Researcher: The target is GTP cyclohydrolase from Lactobacillaceae.

Target sequence: MFENNRNRFATYGVIAQIPGELIDQVWSIIDNNLQGIFPLGQTLAFQLTNHNGTISYDYIQDNDVVASFDTDFPSDPGYPDLLLAYDDGENQTILLPDEANNN

Starting minibinder: SNSEEEAKAVIAELREKVKGKSADEAADIFFDGMIENYELFAPVRQYIIVDVTGKSPREDLEASLKQLKKQAKKEPDNEIIAALIKLIESILN

Structure prediction before any mutation:
Amino acid sequence: MFENNRNRFATYGVIAQIPGELIDQVWSIIDNNLQGIFPLGQTLAFQLTNHNGTISYDYIQDNDVVASFDTDFPSDPGYPDLLLAYDDGENQTILLPDEANNN
Amino acid sequence: SNSEEEAKAVIAELREKVKGKSADEAADIFFDGMIENYELFAPVRQYIIVDVTGKSPREDLEASLKQLKKQAKKEPDNEIIAALIKLIESILN
Repeated sequence: MFENNRNRFATYGVIAQIPGELIDQVWSIIDNNLQGIFPLGQTLAFQLTNHNGTISYDYIQDNDVVASFDTDFPSDPGYPDLLLAYDDGENQTILLPDEANNN
Repeated sequence: SNSEEEAKAVIAELREKVKGKSADEAADIFFDGMIENYELFAPVRQYIIVDVTGKSPREDLEASLKQLKKQAKKEPDNEIIAALIKLIESILN
């Protein structure tokens, strides 16, 4: 799951709320810090937290923070609290929790 | 829902706005329309996607079209999905 294969997207809802640099950081964490270290299922959860004025990503598994990754990007109260990454076997998409659909 | 008629009206408005535009310009108009009507298109938001690798707006529409067509097979009676497909195809052709 989540192998880097050029089928990476975000919903327009994510693009509207989060700068592209923070979206890029999610993919960087998956590729460089999670892949080959943790078993990656179909859905990954990343909590956004304010760590001394900048965003940190908490990788969540079974409601536990498994790893945390600091960024240099400023926090903003308009950012969502949680992002999901979903791999449907063809496309890998960053989306908001309220956009997730189990159809 | 009663918002289905409103969504169709927005799609028709976007169809008029994109007439005579290049595919990239029309794609920008389309995505701006989706953002401006974010709550109205909630049932289909997950199928309207943007390539985060720095591709063109046209390529974002192509990716979204593929997702919408896949979902249309599961929801053949969804008139909003059908209308979005028709609009995007008119932009890309």

Modeller: All structures and binding outcomes here are computational predictions, and none has been measured.

Researcher: Would you expect I to L at position 49, with K to E at position 55, to loosen the binder's hold?

Modeller: Yes, the predicted hold loosens, so the starting design remains the reference, our best so far. Binder I49, on the strand, rests against target F9, while binder K55, in a loop, lies near the similarly charged target R6. Reversing that charge looks helpful, but the variant cannot be placed reliably on the target, and neither substitution can be blamed alone.

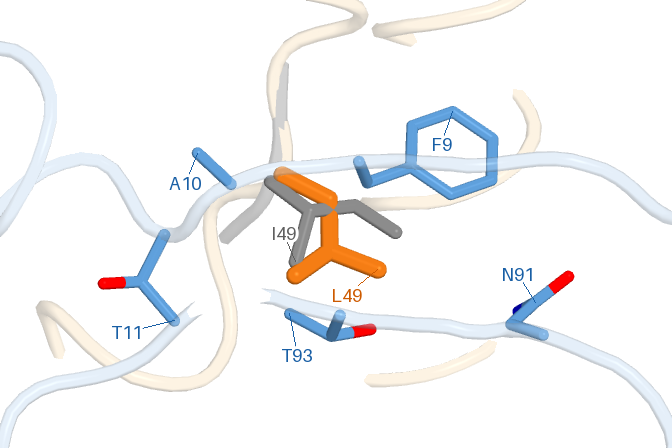
I to L at binder position 49 near target F9, A10 and T11, with the old side chain gray, the new one orange and target residues blue. Only one of the repeated predictions is pictured each time, with dashes for its possible hydrogen bonds; the text counts only contacts that most of the models share.

Researcher: What is the expected affinity change for M to V at position 34 with Q to N at position 46?

Modeller: A predicted decrease. Binder M34, in helix 2, touches target Y12, and the binder's loop residue Q46 hydrogen-bonds to the backbone of target E99. Both replacements are shorter and may fall out of reach, though there is no dependable bound structure to check.

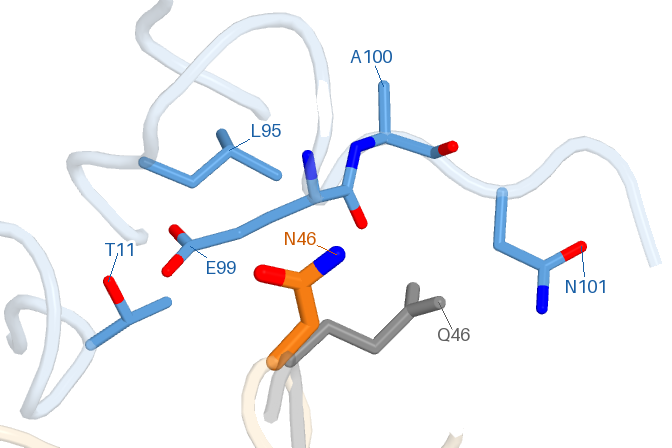
Q to N at position 46, overlaid on the reference pose near target E99 and N101.

Researcher: Q to T at position 46 alone: good idea or bad idea for binding?

Modeller: Bad idea; predicted binding drops sharply. Besides bonding to target E99, the glutamine lies against target N101. The variant's placement is uncertain, but threonine, like asparagine, is polar and shorter, suggesting that reach matters here.

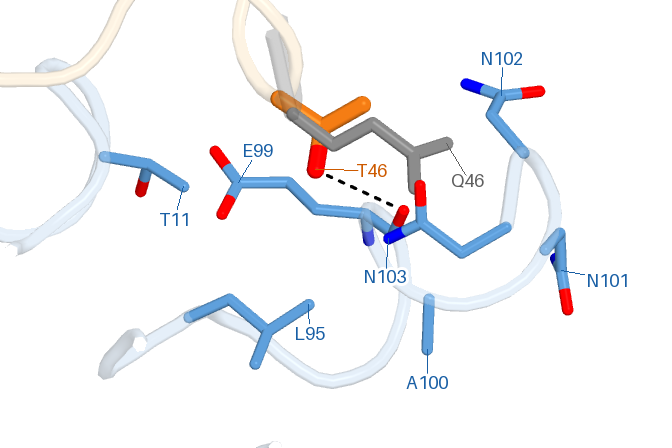
Q to T at position 46, near target E99, N101 and N103.

Researcher: Is R to Q at position 45, with V to I at position 52, an upgrade over the reference?

Modeller: Yes, it's a predicted upgrade, and both loop substitutions enter the reference. Binder Q45 still touches target E99 but gives up arginine's salt bridges to target D98 and E99 and its contact with Y12. Binder I52 keeps valine's contacts with target R8 and F9 and also reaches W27. That added hydrophobic packing may outweigh the losses, but this round does not separate the two changes.

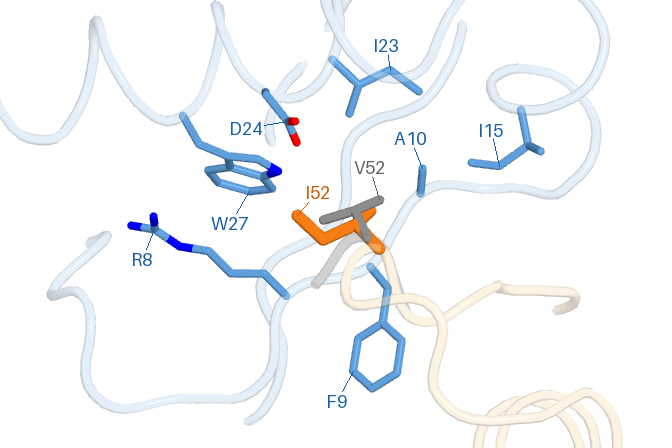
V to I at position 52, near target R8, F9 and W27.

Researcher: Would you expect Y to F at position 38 to loosen the hold?

Modeller: Yes, the modelled hold loosens greatly. Binder Y38, in helix 2, sits against target G13 and hydrogen-bonds to target E99. Phenylalanine lacks only the hydroxyl, yet no convincing complex emerges, so that bond is probably an important anchor.

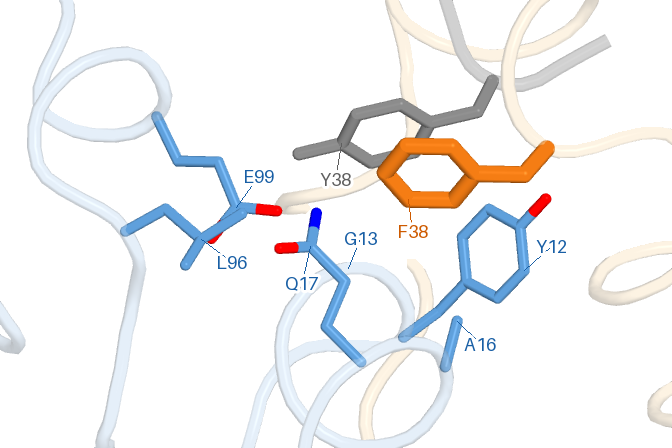
Y to F at position 38, near target G13 and E99.

Researcher: What affinity change is expected for I to P at position 48?

Modeller: A large predicted decrease. This binder loop residue forms a backbone-to-backbone hydrogen bond with target Y12. Proline has no amide hydrogen and restricts backbone shape, either of which could disrupt the pairing, although the variant's own contacts are unresolved.

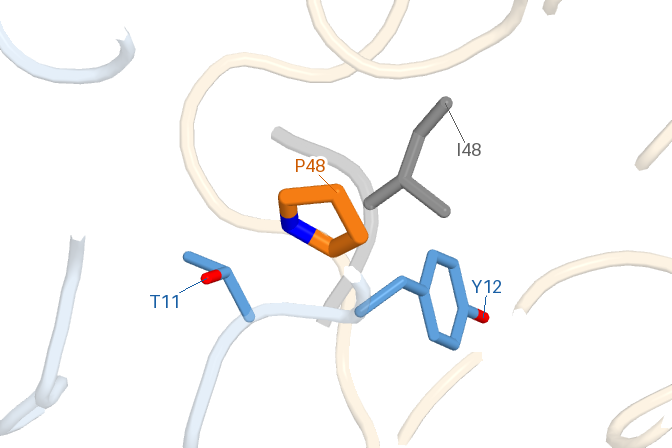
I to P at position 48, beside target T11 and Y12.

Researcher: M to K at position 34: good idea or bad?

Modeller: Bad idea; computed binding falls steeply. Binder M34 has no consistent target contact in the current reference, and the variant has no reliable placement, so contacts don't explain this. A charge may be poorly tolerated where methionine helps pack helix 2.

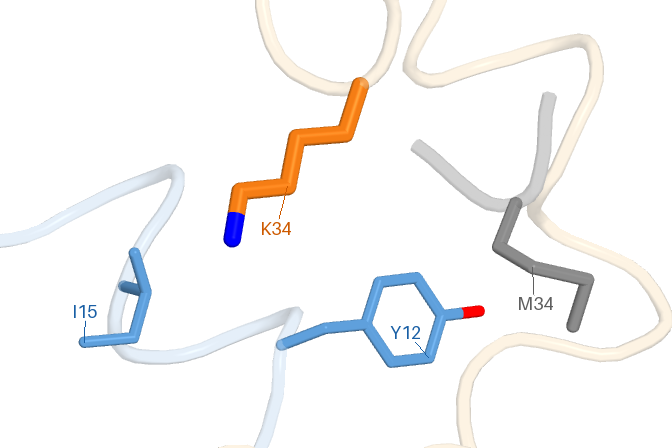
M to K at position 34, overlaid on the reference pose near target Y12 and I15.

Researcher: Is I to L at position 35, with V to L at position 50, an upgrade?

Modeller: No, it's a major predicted downgrade. Binder I35, in helix 2, meets target Y12 and A16. On the strand, binder V50 pairs with the backbone of target A10 and touches target Y12 and I15. Leucine is also hydrophobic but branches farther from the backbone, so shape may be the problem. With two changes and no trustworthy complex, the cause stays open.

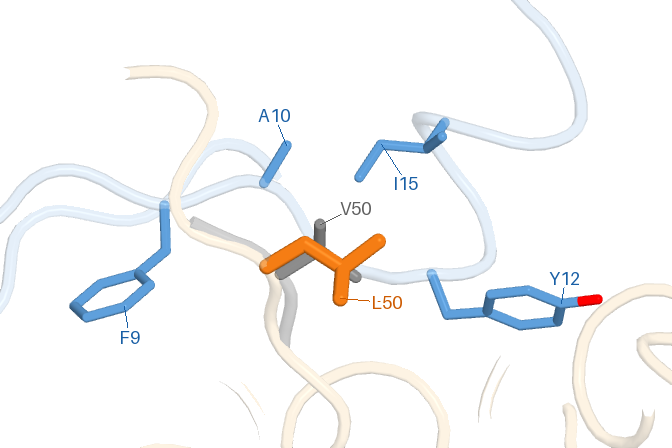
V to L at position 50, near target A10, Y12 and I15.

Researcher: Would you expect I to M at position 49 to loosen the hold?

Modeller: Yes, the predicted hold is far looser. Binder I49 nestles against target F9 and T11 in the reference, whereas the variant finds no clear docking position. Isoleucine's branching next to the backbone favors a strand, and both methionine and the earlier leucine lack it, which may be the common weakness.

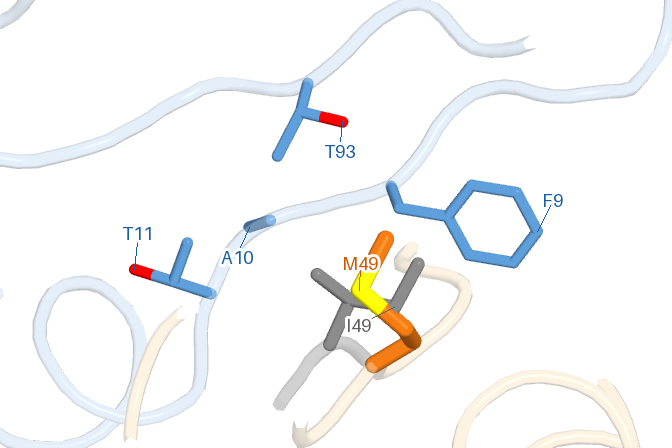
I to M at position 49, near target F9 and T11.

Researcher: What is the expected affinity change for K to R at position 55?

Modeller: A computed decrease. Binder K55 has no lasting target contact in the reference, while arginine hydrogen-bonds to target N7 and leans on target F9. However, binder I52 loses its packing against target R8 and F9 and picks up I23. The new contacts seem to cost more useful ones nearby.

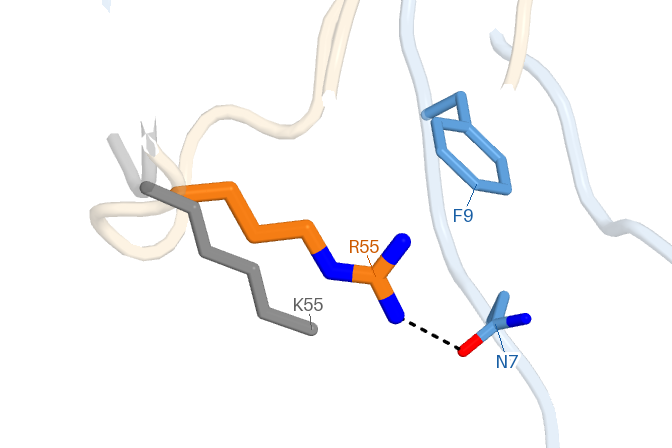
K to R at position 55, beside target N7 and F9.

Researcher: K to I at position 66: good or bad for binding?

Modeller: Bad; predicted binding drops. Binder K66, in helix 3, only grazes target E90, and isoleucine makes no stable contact. Binder K70 also loses its salt bridge to target D88. This acidic target loop probably prefers positive charge opposite it.

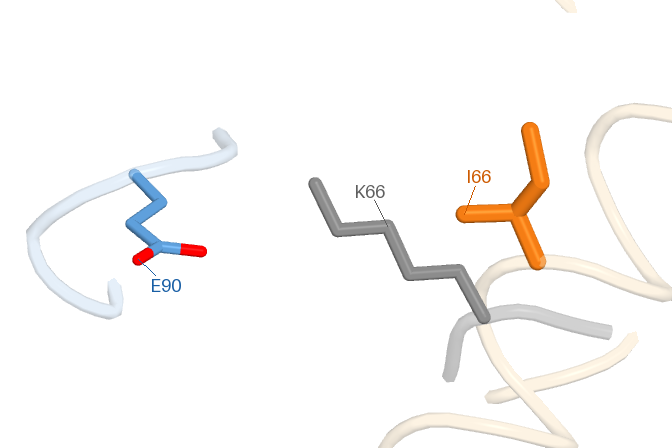
K to I at position 66, near target E90.

Researcher: Is K to F at position 74, with E to R at position 75, an upgrade?

Modeller: No, it's a steep downgrade in predicted binding. Neither binder K74, ending helix 3, nor binder E75, in the following loop, steadily touches the target. The variant cannot be positioned with confidence, and the contacts offer no explanation.

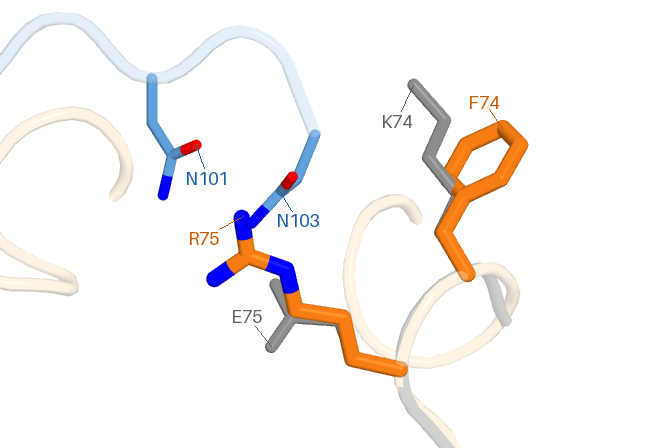
K to F at position 74 and E to R at position 75, overlaid on the reference pose with target N101 and N103.

Researcher: Would you expect I to F at position 48 to loosen the hold?

Modeller: No, the predicted hold tightens greatly, and this becomes the reference. Binder F48 keeps the backbone hydrogen bond to target Y12, and binder I52 gains one to the backbone of target R8. Unlike proline, phenylalanine retains its amide hydrogen, and it may settle this segment into a longer pairing with the target strand.

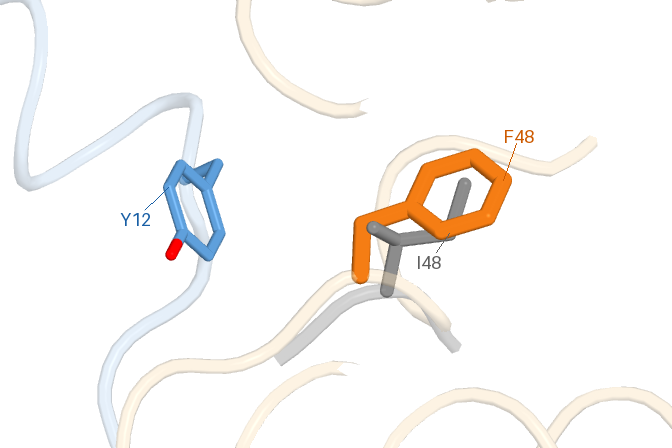
I to F at position 48, beside target Y12.

Researcher: What affinity change is expected for A to G at position 42 with Q to Y at position 45?

Modeller: A large computed decrease. In this binder loop, A42 just brushes target N102, and Q45 rests on target E99. Glycine could make the loop too flexible, or tyrosine could crowd it, but without a credible bound structure or separate variants, both remain guesses.

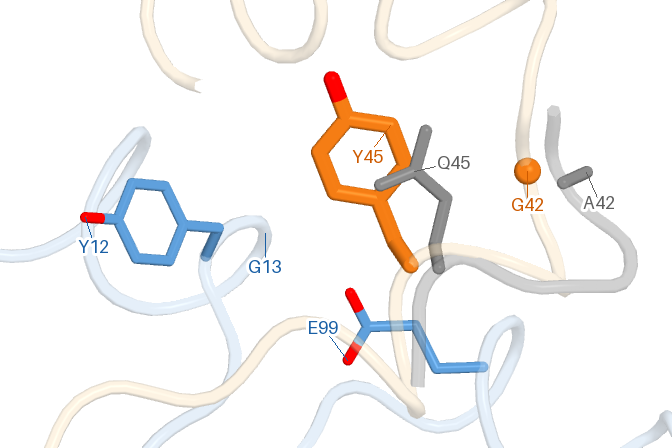
A to G at position 42 and Q to Y at position 45, near target Y12, G13 and E99.

Researcher: F to M at position 31: good idea or bad idea?

Modeller: Good idea; predicted affinity rises, and the substitution joins the reference. In binder helix 2, phenylalanine touches target Y12, whereas methionine reaches both Y12 and I15. Binder F30 and M34 also gain contact with target Y12, and binder Y38 with target G13. A flexible chain replacing a rigid ring may let the helix fit more snugly.

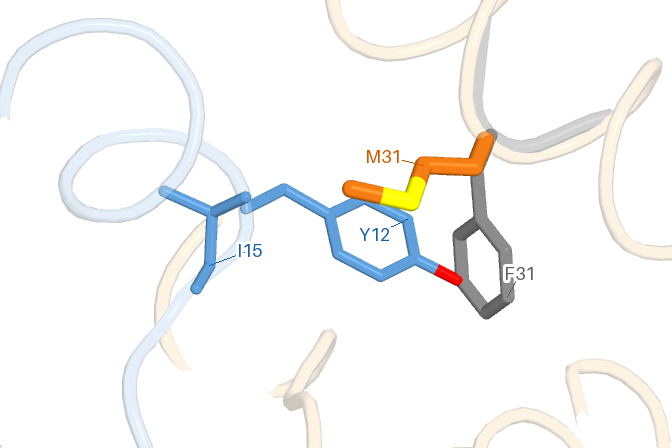
F to M at position 31, beside target Y12 and I15.

Researcher: Is I to P at position 49 an upgrade over the reference?

Modeller: No, it's a severe predicted downgrade. Binder I49 lies across target F9, A10 and T11, between two binder residues that bond to the target backbone. The variant yields no reliable complex. Proline probably distorts the strand, consistent with the other replacements here being less suited to it than isoleucine.

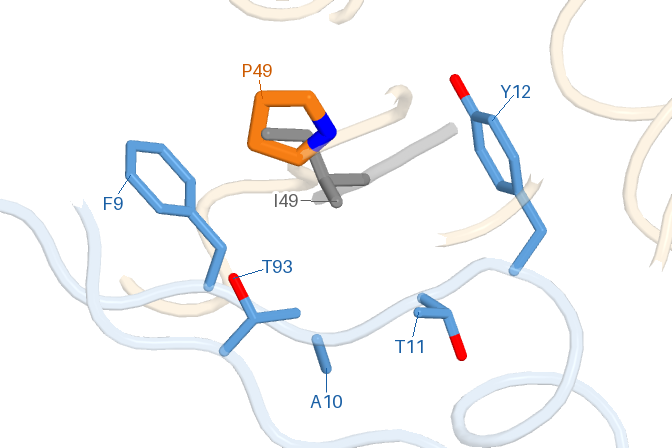
I to P at position 49, near target F9, A10 and T11.

Researcher: Which design is best overall?

Modeller: The one carrying F to M at position 31, R to Q at position 45, I to F at position 48 and V to I at position 52. Its predicted binding is far better than the starting design's.

Final sequence: SNSEEEAKAVIAELREKVKGKSADEAADIFMDGMIENYELFAPVQQYFIVDITGKSPREDLEASLKQLKKQAKKEPDNEIIAALIKLIESILN

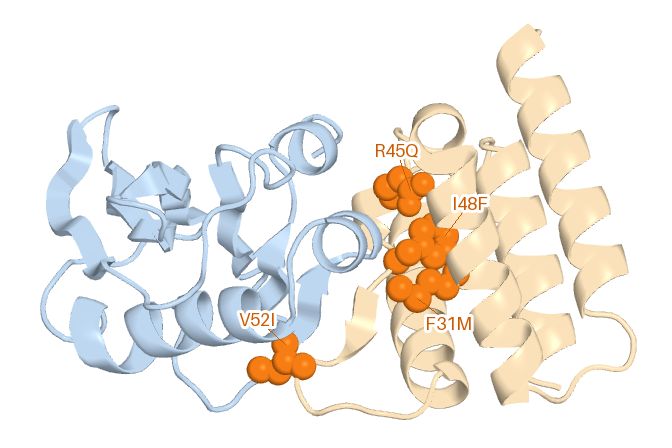
The final complex, with the target pale blue, the binder pale orange and side chains that differ from the start as orange spheres.

Researcher: What does this target want from a binder?

Modeller: The predictions favor backbone pairing of binder positions 48, 50 and 52 with target Y12, A10 and R8, respectively. That segment does best with hydrophobic side chains: phenylalanine at 48, which touches target Y12 in the final model, isoleucine at 49 and valine at 50. Isoleucine at 52 reaches target W27, though its benefit is seen only together with glutamine at 45.

They also favor hydrophobic cover for target Y12 from binder F30, M31, M34 and I35. Around this core, binder Y38 supplies a hydroxyl and Q46 a long polar side chain for target E99, while binder K66 and K70 complement the acidic target E90.

The predictions argue against proline at binder position 48 or 49, methionine at 49, lysine at 34, losing the hydroxyl at 38, shortening 46 and removing the charge at 66. They also disfavor arginine at 55, whose new contacts come with lost packing next door.